# Reshaping a Small Binder Against a Serine/Threonine Protein Kinase

The target is a serine/threonine protein kinase, or perhaps one domain of it. The binder is a 68-residue minibinder, and each variant below is built on the best design so far, called the incumbent.

Target sequence: MTKLTKNISRHEVECKCNGSFGVCHAKGIDIEAALIVQDACDHFAEKRGLERSIVLINSASRCAGYNDAPVSEGGAGGSKNSYHKTAMAIDHRIQGVSIKDLYDYYNKKYPNRLGLGYYPPNEEKGTRGFVHLDSRSRRARW

Starting binder sequence: QPEISPDERLVRRAIQAHKRLNPGLPELEVIVGPDPSLAAALRAAGYAVRVEPRPDGRLRLIIEVRDN

A model of the two together, with the target as the first chain:
Amino acid sequence: MTKLTKNISRHEVECKCNGSFGVCHAKGIDIEAALIVQDACDHFAEKRGLERSIVLINSASRCAGYNDAPVSEGGAGGSKNSYHKTAMAIDHRIQGVSIKDLYDYYNKKYPNRLGLGYYPPNEEKGTRGFVHLDSRSRRARW
Amino acid sequence: QPEISPDERLVRRAIQAHKRLNPGLPELEVIVGPDPSLAAALRAAGYAVRVEPRPDGRLRLIIEVRDN
């Protein structure tokens, strides 16, 4: 298992299409996005007195076919202009860290850049929530 | 003396992490921005770097990482 950073394996950030949408050119991840997430892992490990965090990555790099296809067809159901398609985005959570605390960490540390999306847990649907982070140079929040 | 660019610092950090985390794996693959000068700077610093352009104009770098 090839490690990209202490907490991120290369496989975890690659496209999940499994060839289902033709040739996948979404190989790899933007190194800055990966290192920003790794820095959050280090921050929360230190804050919580742990040797390391456990990051759980929902989705990162996506080929266009996978991103654009609806969930009902096995795709991601993503936006046509998604930064996942440029390999710049990582949807993730850190075990033991609330989605709000993770979002607030990035929002405070990078006040003038990044795309950050807040997706809280939904107990009715049983979803655990995540933060969308992309390494864009301008600020976007949602 | 010229300063190492922020992007080169990120890639060098990734190279050092790769060496520590993946002993014996010879190549690191990362995606960076569209600026071709980054690969040139890495080559000037002594790294063997292959460049694959992506459909979006960003670059995939394949960097030989040698153990000492």

Everything here is computed, not measured: a model predicts each interface, and the changes in binding are scored from those predictions.

The site combines the target's N-terminal stretch (M1 to K6), a helix running through E32, L35 and D39, the loop from K27 to D30, and the region around K85 to M88. In the starting model, helix 1 of the binder lays L10, R13, A14 and L21 across the target's helix and N-terminal stretch. Binder strand 1 pairs with the K27 to D30 loop through I31, while E29 forms a salt bridge with target R10. On strands 2 and 3, R54 and R58 reach the K85 to M88 region, and R58 also forms a salt bridge with target D30.

## L to G at position 21

Does the variant with G at position 21 show enhanced affinity over the incumbent? No, the prediction is strongly diminished affinity, and the incumbent stays. L21, on helix 1, rests against target K3, T5 and K6. With G the model finds no pose it trusts. The likely reason is that G has no side chain to replace that greasy contact.

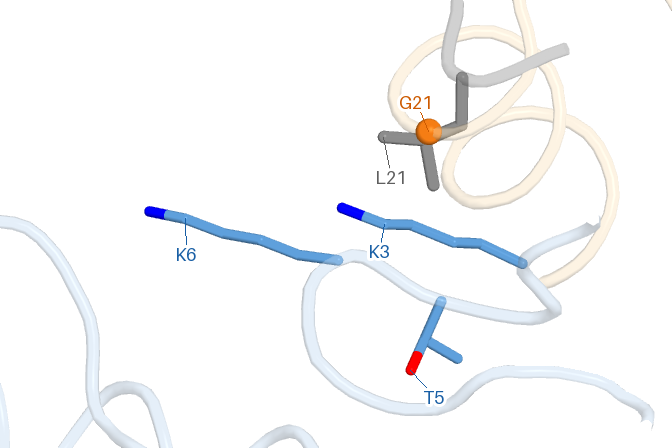
Binder position 21 with the old L in gray and the new G in orange, beside target residues K3, T5 and K6 in blue. Only one of the repeated predictions is pictured each time, with dashes for its possible hydrogen bonds; a bond that most other predictions lack is treated as absent in the text.

## R to Q at position 54

Were the binder to carry Q at position 54, how would it fare against the target? Likely far worse than the incumbent, which is kept. R54, on strand 2, hydrogen-bonds to the backbone of target K85. Q54 only grazes target H25, and two contacts elsewhere vanish: the backbone pairing of binder I31 with target I29, and R60's contact with target K27. Q is shorter and uncharged, which probably costs it the reach of R.

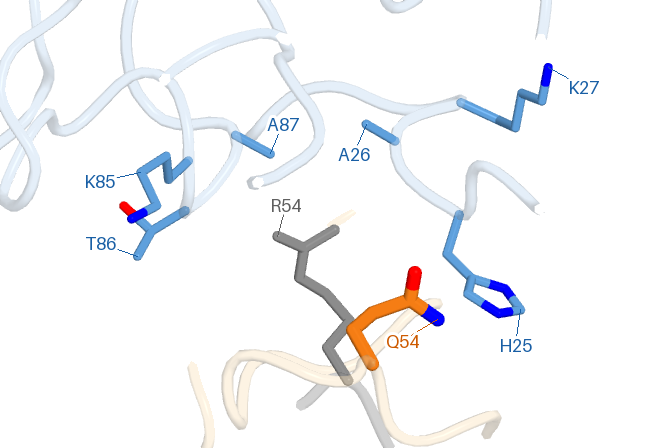
R to Q at binder position 54, with target residues H25, K27, K85 and T86 among those drawn.

## N to E at position 22

Is E at position 22 positive, negative or null for affinity? Negative, most likely, and by a large margin, so the incumbent is unchanged. N22, in the loop after helix 1, touches target T2 and K3 and hydrogen-bonds to the backbone of K3. The E variant yields no reliable pose. E is longer and charged, and either difference could upset a snug polar contact.

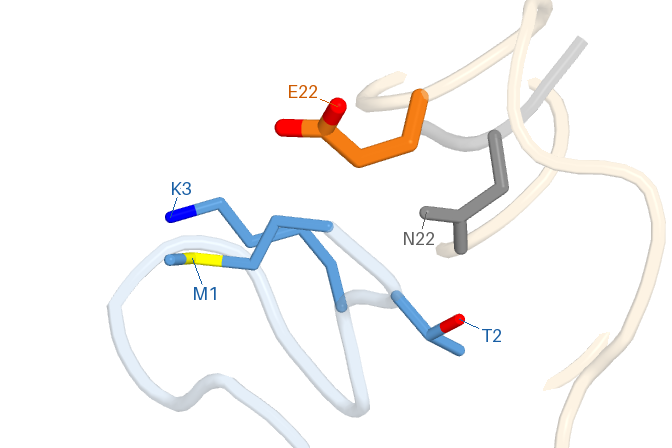
N to E at binder position 22, near target residues M1, T2 and K3.

## D to N at position 56

If D at position 56 became N, would binding to the target suffer? Yes, it would be expected to weaken, and the incumbent stands. This loop residue sits against target T86 both before and after. What disappears is nearby: R54's hydrogen bond to the backbone of K85 and R60's contact with K27. The substitution removes a negative charge at nearly constant size, so charge is the likelier cause.

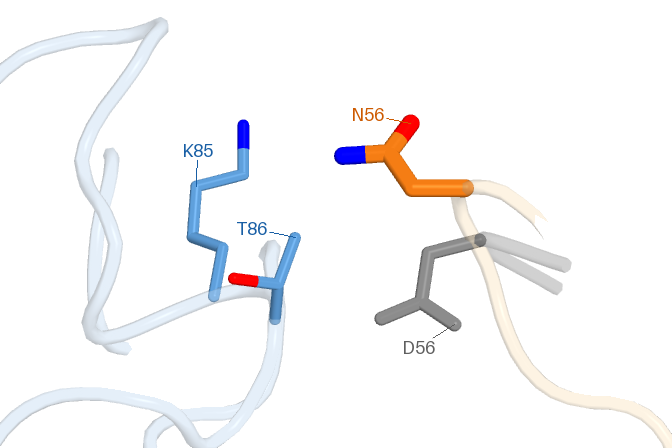
D to N at binder position 56, with target residues K85 and T86.

## L to R at position 21

Does the variant with R at position 21 show enhanced affinity over the incumbent? No, it is predicted to be greatly diminished, and the incumbent remains. L21 lies against target K3, T5 and K6, and the model cannot place the R variant with confidence. A positive charge beside two lysines is probably unwelcome where L offered a neutral, greasy surface.

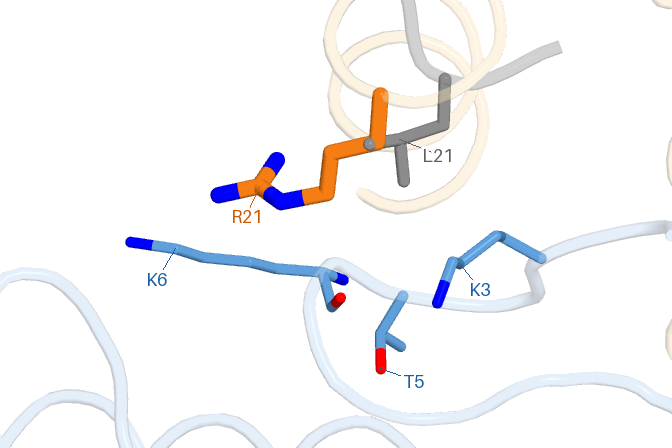
L to R at binder position 21, facing target residues K3, T5 and K6.

## N to Q at position 22 with R to A at position 54

Were the binder to carry both substitutions, how would it fare? Likely far worse than the incumbent, which carries on. N22 and R54 each supply a hydrogen bond to the target's backbone, at K3 and K85 respectively. The double variant gives no dependable pose. A54 cannot make a side-chain hydrogen bond, and Q22 is longer than N, but the pair does not show how the loss divides.

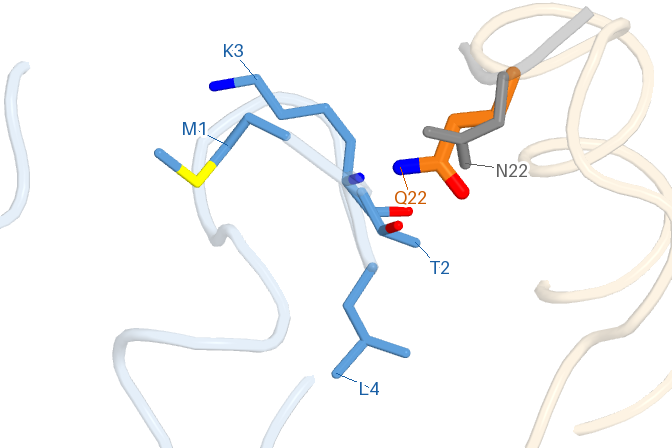
N to Q at binder position 22, laid onto the earlier design's pose, with target residues M1, T2, K3 and L4.

## L to F at position 61

Is F at position 61 positive, negative or null for affinity? Negative, most likely, and the incumbent is retained. Position 61 is on strand 3 and has no steady contact with the target, with either L or F. The contacts therefore don't explain the result. The larger aromatic ring may disturb the binder itself, but that is a guess.

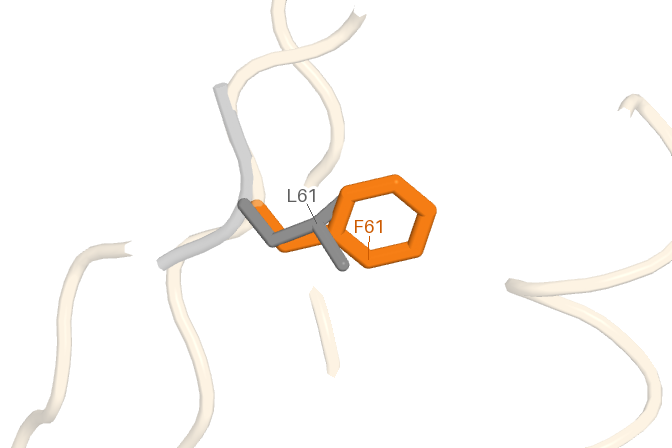
L to F at binder position 61, where no target residue is close enough to be drawn.

## R to F at position 58

If R at position 58 became F, would binding suffer? Yes, severely, according to the model, and the incumbent holds. R58, on strand 3, is a busy residue: it lies against target D30 and M88, forms a salt bridge with D30 and hydrogen-bonds to the backbone of T86. The F variant has no pose worth trusting. F could offer a hydrophobic surface to M88, but has no charge to answer D30.

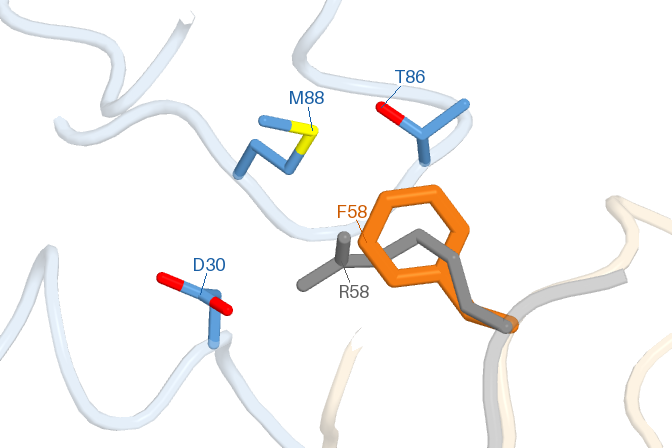
R to F at binder position 58, with target residues D30, T86 and M88.

## L to A at position 10 with R to Y at position 58

Does this double variant show enhanced affinity over the incumbent? No, affinity is predicted to be much diminished, and the incumbent persists. L10, on helix 1, covers target E32 and L35, while R58 holds D30. No believable pose emerges for the pair. A is a much smaller greasy residue than L, and Y lacks R's positive charge, so both may contribute; the test cannot separate them.

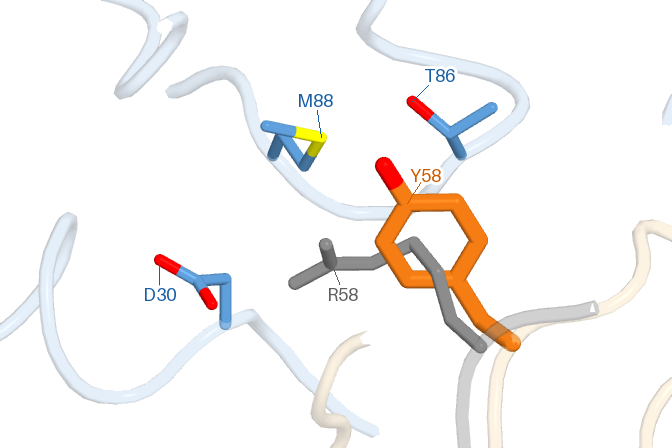
R to Y at binder position 58, from the variant that also carries A at position 10, with target residues D30, T86 and M88.

## L to A at position 25 with R to Y at position 58

Were the binder to carry these two substitutions, how would it fare? Likely far worse than the incumbent, which stays in place. L25, a loop residue, touches only target T2, whereas R58 has its salt bridge and hydrogen bond. Again the model offers no solid pose. Losing the charge opposite D30 is a plausible cause, though A at position 25 could share the blame.

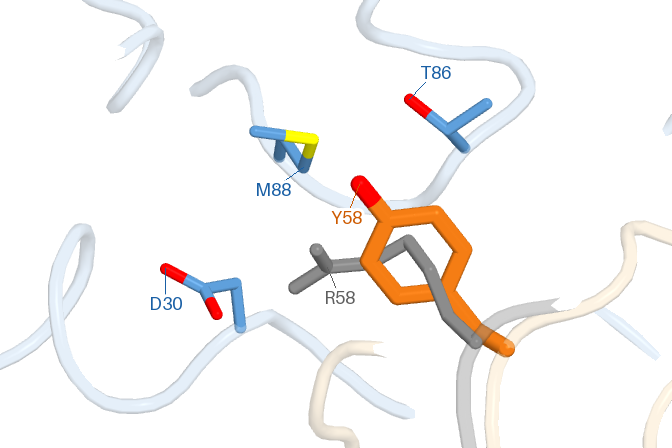
R to Y at binder position 58, from the variant that also carries A at position 25, with target residues D30, T86 and M88.

## G to R at position 33 with A to P at position 48

Are these two loop substitutions, taken together, positive, negative or null for affinity? Positive, most likely, and the pair is carried forward as the new incumbent. Neither position has a steady target contact before or after. The one gain recorded is elsewhere, where R58 now also rests against target T86. That hardly accounts for the improvement, and the credit cannot be split between R33 and P48.

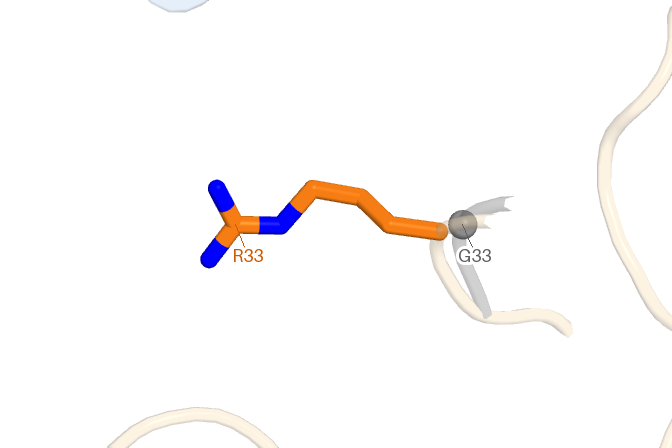
G to R at binder position 33, with no target residue close enough to be drawn.

## V to I at position 32

If V at position 32 became I, would binding suffer? No, binding would be expected to improve, and I32 joins R33 and P48 in the new incumbent. On strand 1, V32 only brushes target D30 and I31, while I32 settles against I31. The slightly larger greasy side chain probably fills that contact better. Other contacts shift too: R54 now hydrogen-bonds to the backbone of target K27, while binder I31 loses its backbone pairing with target I29 and R58 leaves T86.

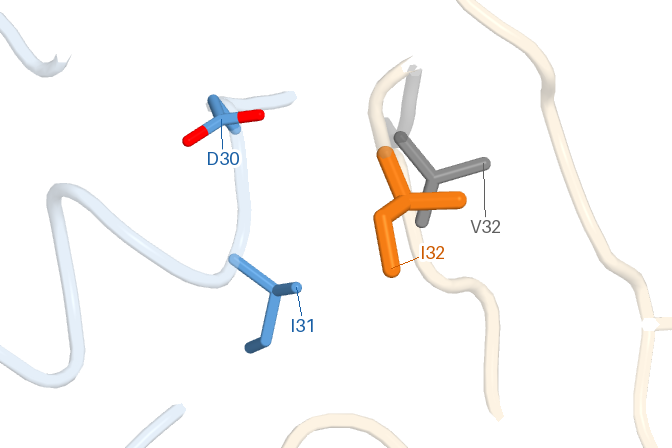
V to I at binder position 32, beside target residues D30 and I31.

## V to T at position 30 with R to G at position 54

Does this double variant show enhanced affinity over the incumbent? No, it is predicted to be heavily diminished, and the incumbent survives. V30, on strand 1, rests against target I31, and R54 hydrogen-bonds to the backbone of K27. The model commits to no clear pose. T is more polar than V, and G removes the R side chain altogether; either could do the harm.

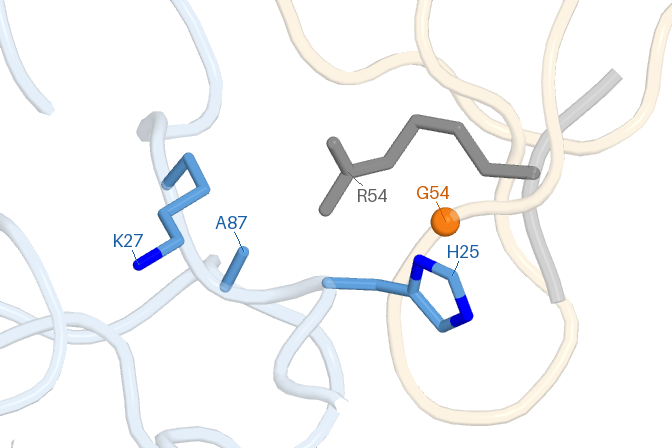
R to G at binder position 54, with target residues H25, K27 and A87.

## I to L at position 31 with R to F at position 58

Were the binder to carry both, how would it fare? Likely worse than the incumbent, which is kept. L31 still touches target G28 and I29 and keeps its backbone hydrogen bond with target I31, but leaves D30. F58 stays against D30 and M88 without the salt bridge. Binder E29 also loses its salt bridge with R10, and D56 its contact with T86. The missing charge at position 58 is a reasonable suspect, but not an isolated one.

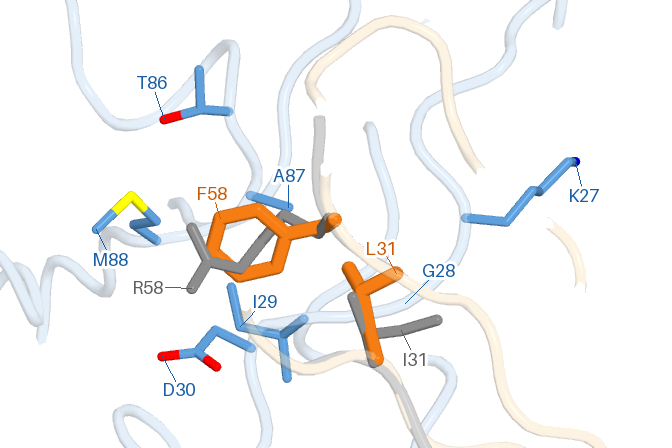
I to L at binder position 31 and R to F at position 58, with target residues G28, I29, D30 and M88 among those drawn.

## L to W at position 10

Is W at position 10 positive, negative or null for affinity? Negative, most likely, and strongly so; the incumbent is untouched. W10 keeps L10's contacts with target E32 and L35 and even adds a hydrogen bond to E32. Yet N22 loses T2, I32 loses I31 and R54 loses its bond to K27, while R58 gains only T86. W's bulk probably shifts the binder enough to cost more than it earns.

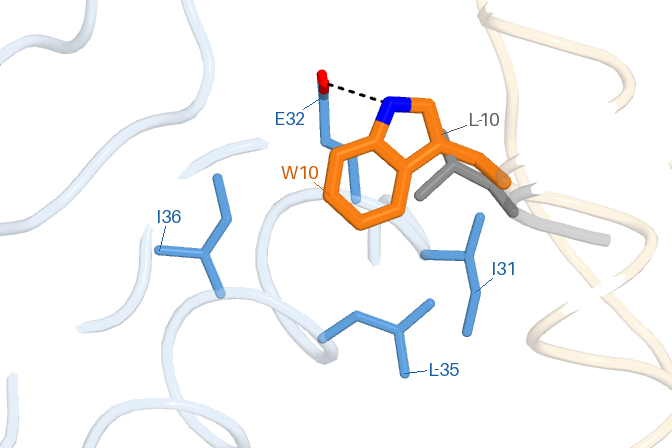
L to W at binder position 10, with target residues I31, E32, L35 and I36.

## L to Q at position 25 with R to K at position 33

If both substitutions were made, would binding suffer? No, it would be expected to hold about steady, and the incumbent is not replaced. Q25 hydrogen-bonds to target T2, which L25 merely skims. R33 forms a salt bridge with target E32 but also sits near the like-charged R113; K33 gives up that bridge and just grazes D30. A small gain and a small loss may cancel.

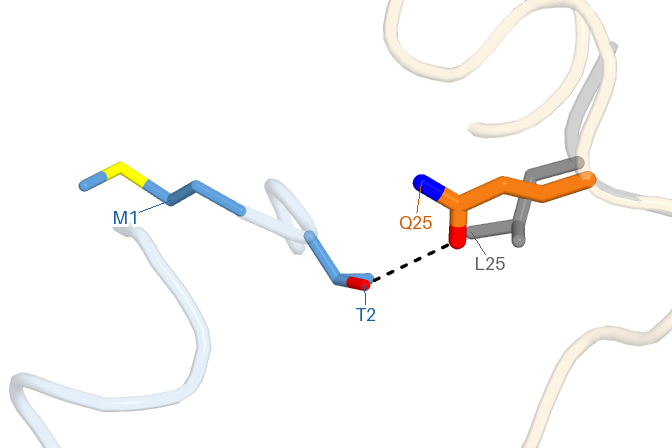
L to Q at binder position 25, next to target residues M1 and T2.

## A to Y at position 17

Does the variant with Y at position 17 show enhanced affinity over the incumbent? No, it is predicted to be comparable, so the incumbent remains. A17, on helix 1, has only a faint contact with target L4. Y17 lies against T5, K6 and L35, but L21 gives up its contact with K6. The new aromatic surface may partly replace an existing contact rather than add to it.

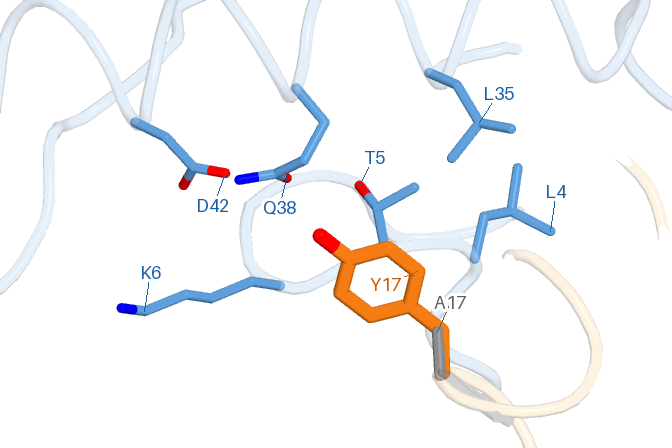
A to Y at binder position 17, with target residues L4, T5, K6 and L35 among those drawn.

## The best design

The best design overall is the starting binder with I32, R33 and P48. It is predicted to bind far better than the start, through an interface the model places with confidence.

Final binder sequence: QPEISPDERLVRRAIQAHKRLNPGLPELEVIIRPDPSLAAALRAAGYPVRVEPRPDGRLRLIIEVRDN

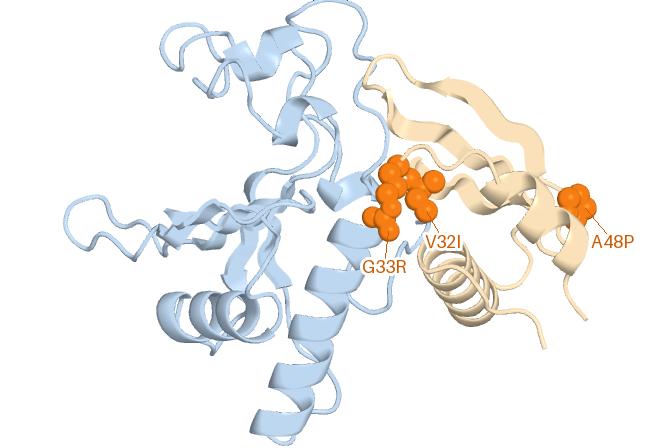
The whole final complex, with the target in pale blue, the binder in pale orange and the side chains that differ from the start as orange spheres.

## What this target wants from a binder

The predictions favor a greasy, mid-sized residue at position 21, against the target's K3, T5 and K6: both G and R fare far worse there. Position 10 also favors L over E32 and L35. W is much worse despite extra contacts, and A fails in a pair that leaves its own share unclear.

Position 58 favors R, whose positive charge answers target D30. F alone is far worse, and every pair with F or Y there also loses. Position 54 favors R as well, for its hydrogen bond to the target's backbone; Q alone is far worse, and A and G fail in company. N suits position 22, where E is far worse and Q fails only in a pair. D is preferred over N at position 56.

On strand 1, I at position 32 gives target I31 a better greasy partner than V. R33 and P48 help as a pair, for reasons the contacts leave open. Positions 17 and 25 look more forgiving, since Y17 alone and Q25 alongside K33 each hold steady.

What to avoid, then, is giving up charge opposite D30, putting charge against the lysine-flanked N-terminal stretch at position 21, or adding bulk at position 10 that disturbs its neighbours. A new contact is worth having only if the older ones survive it.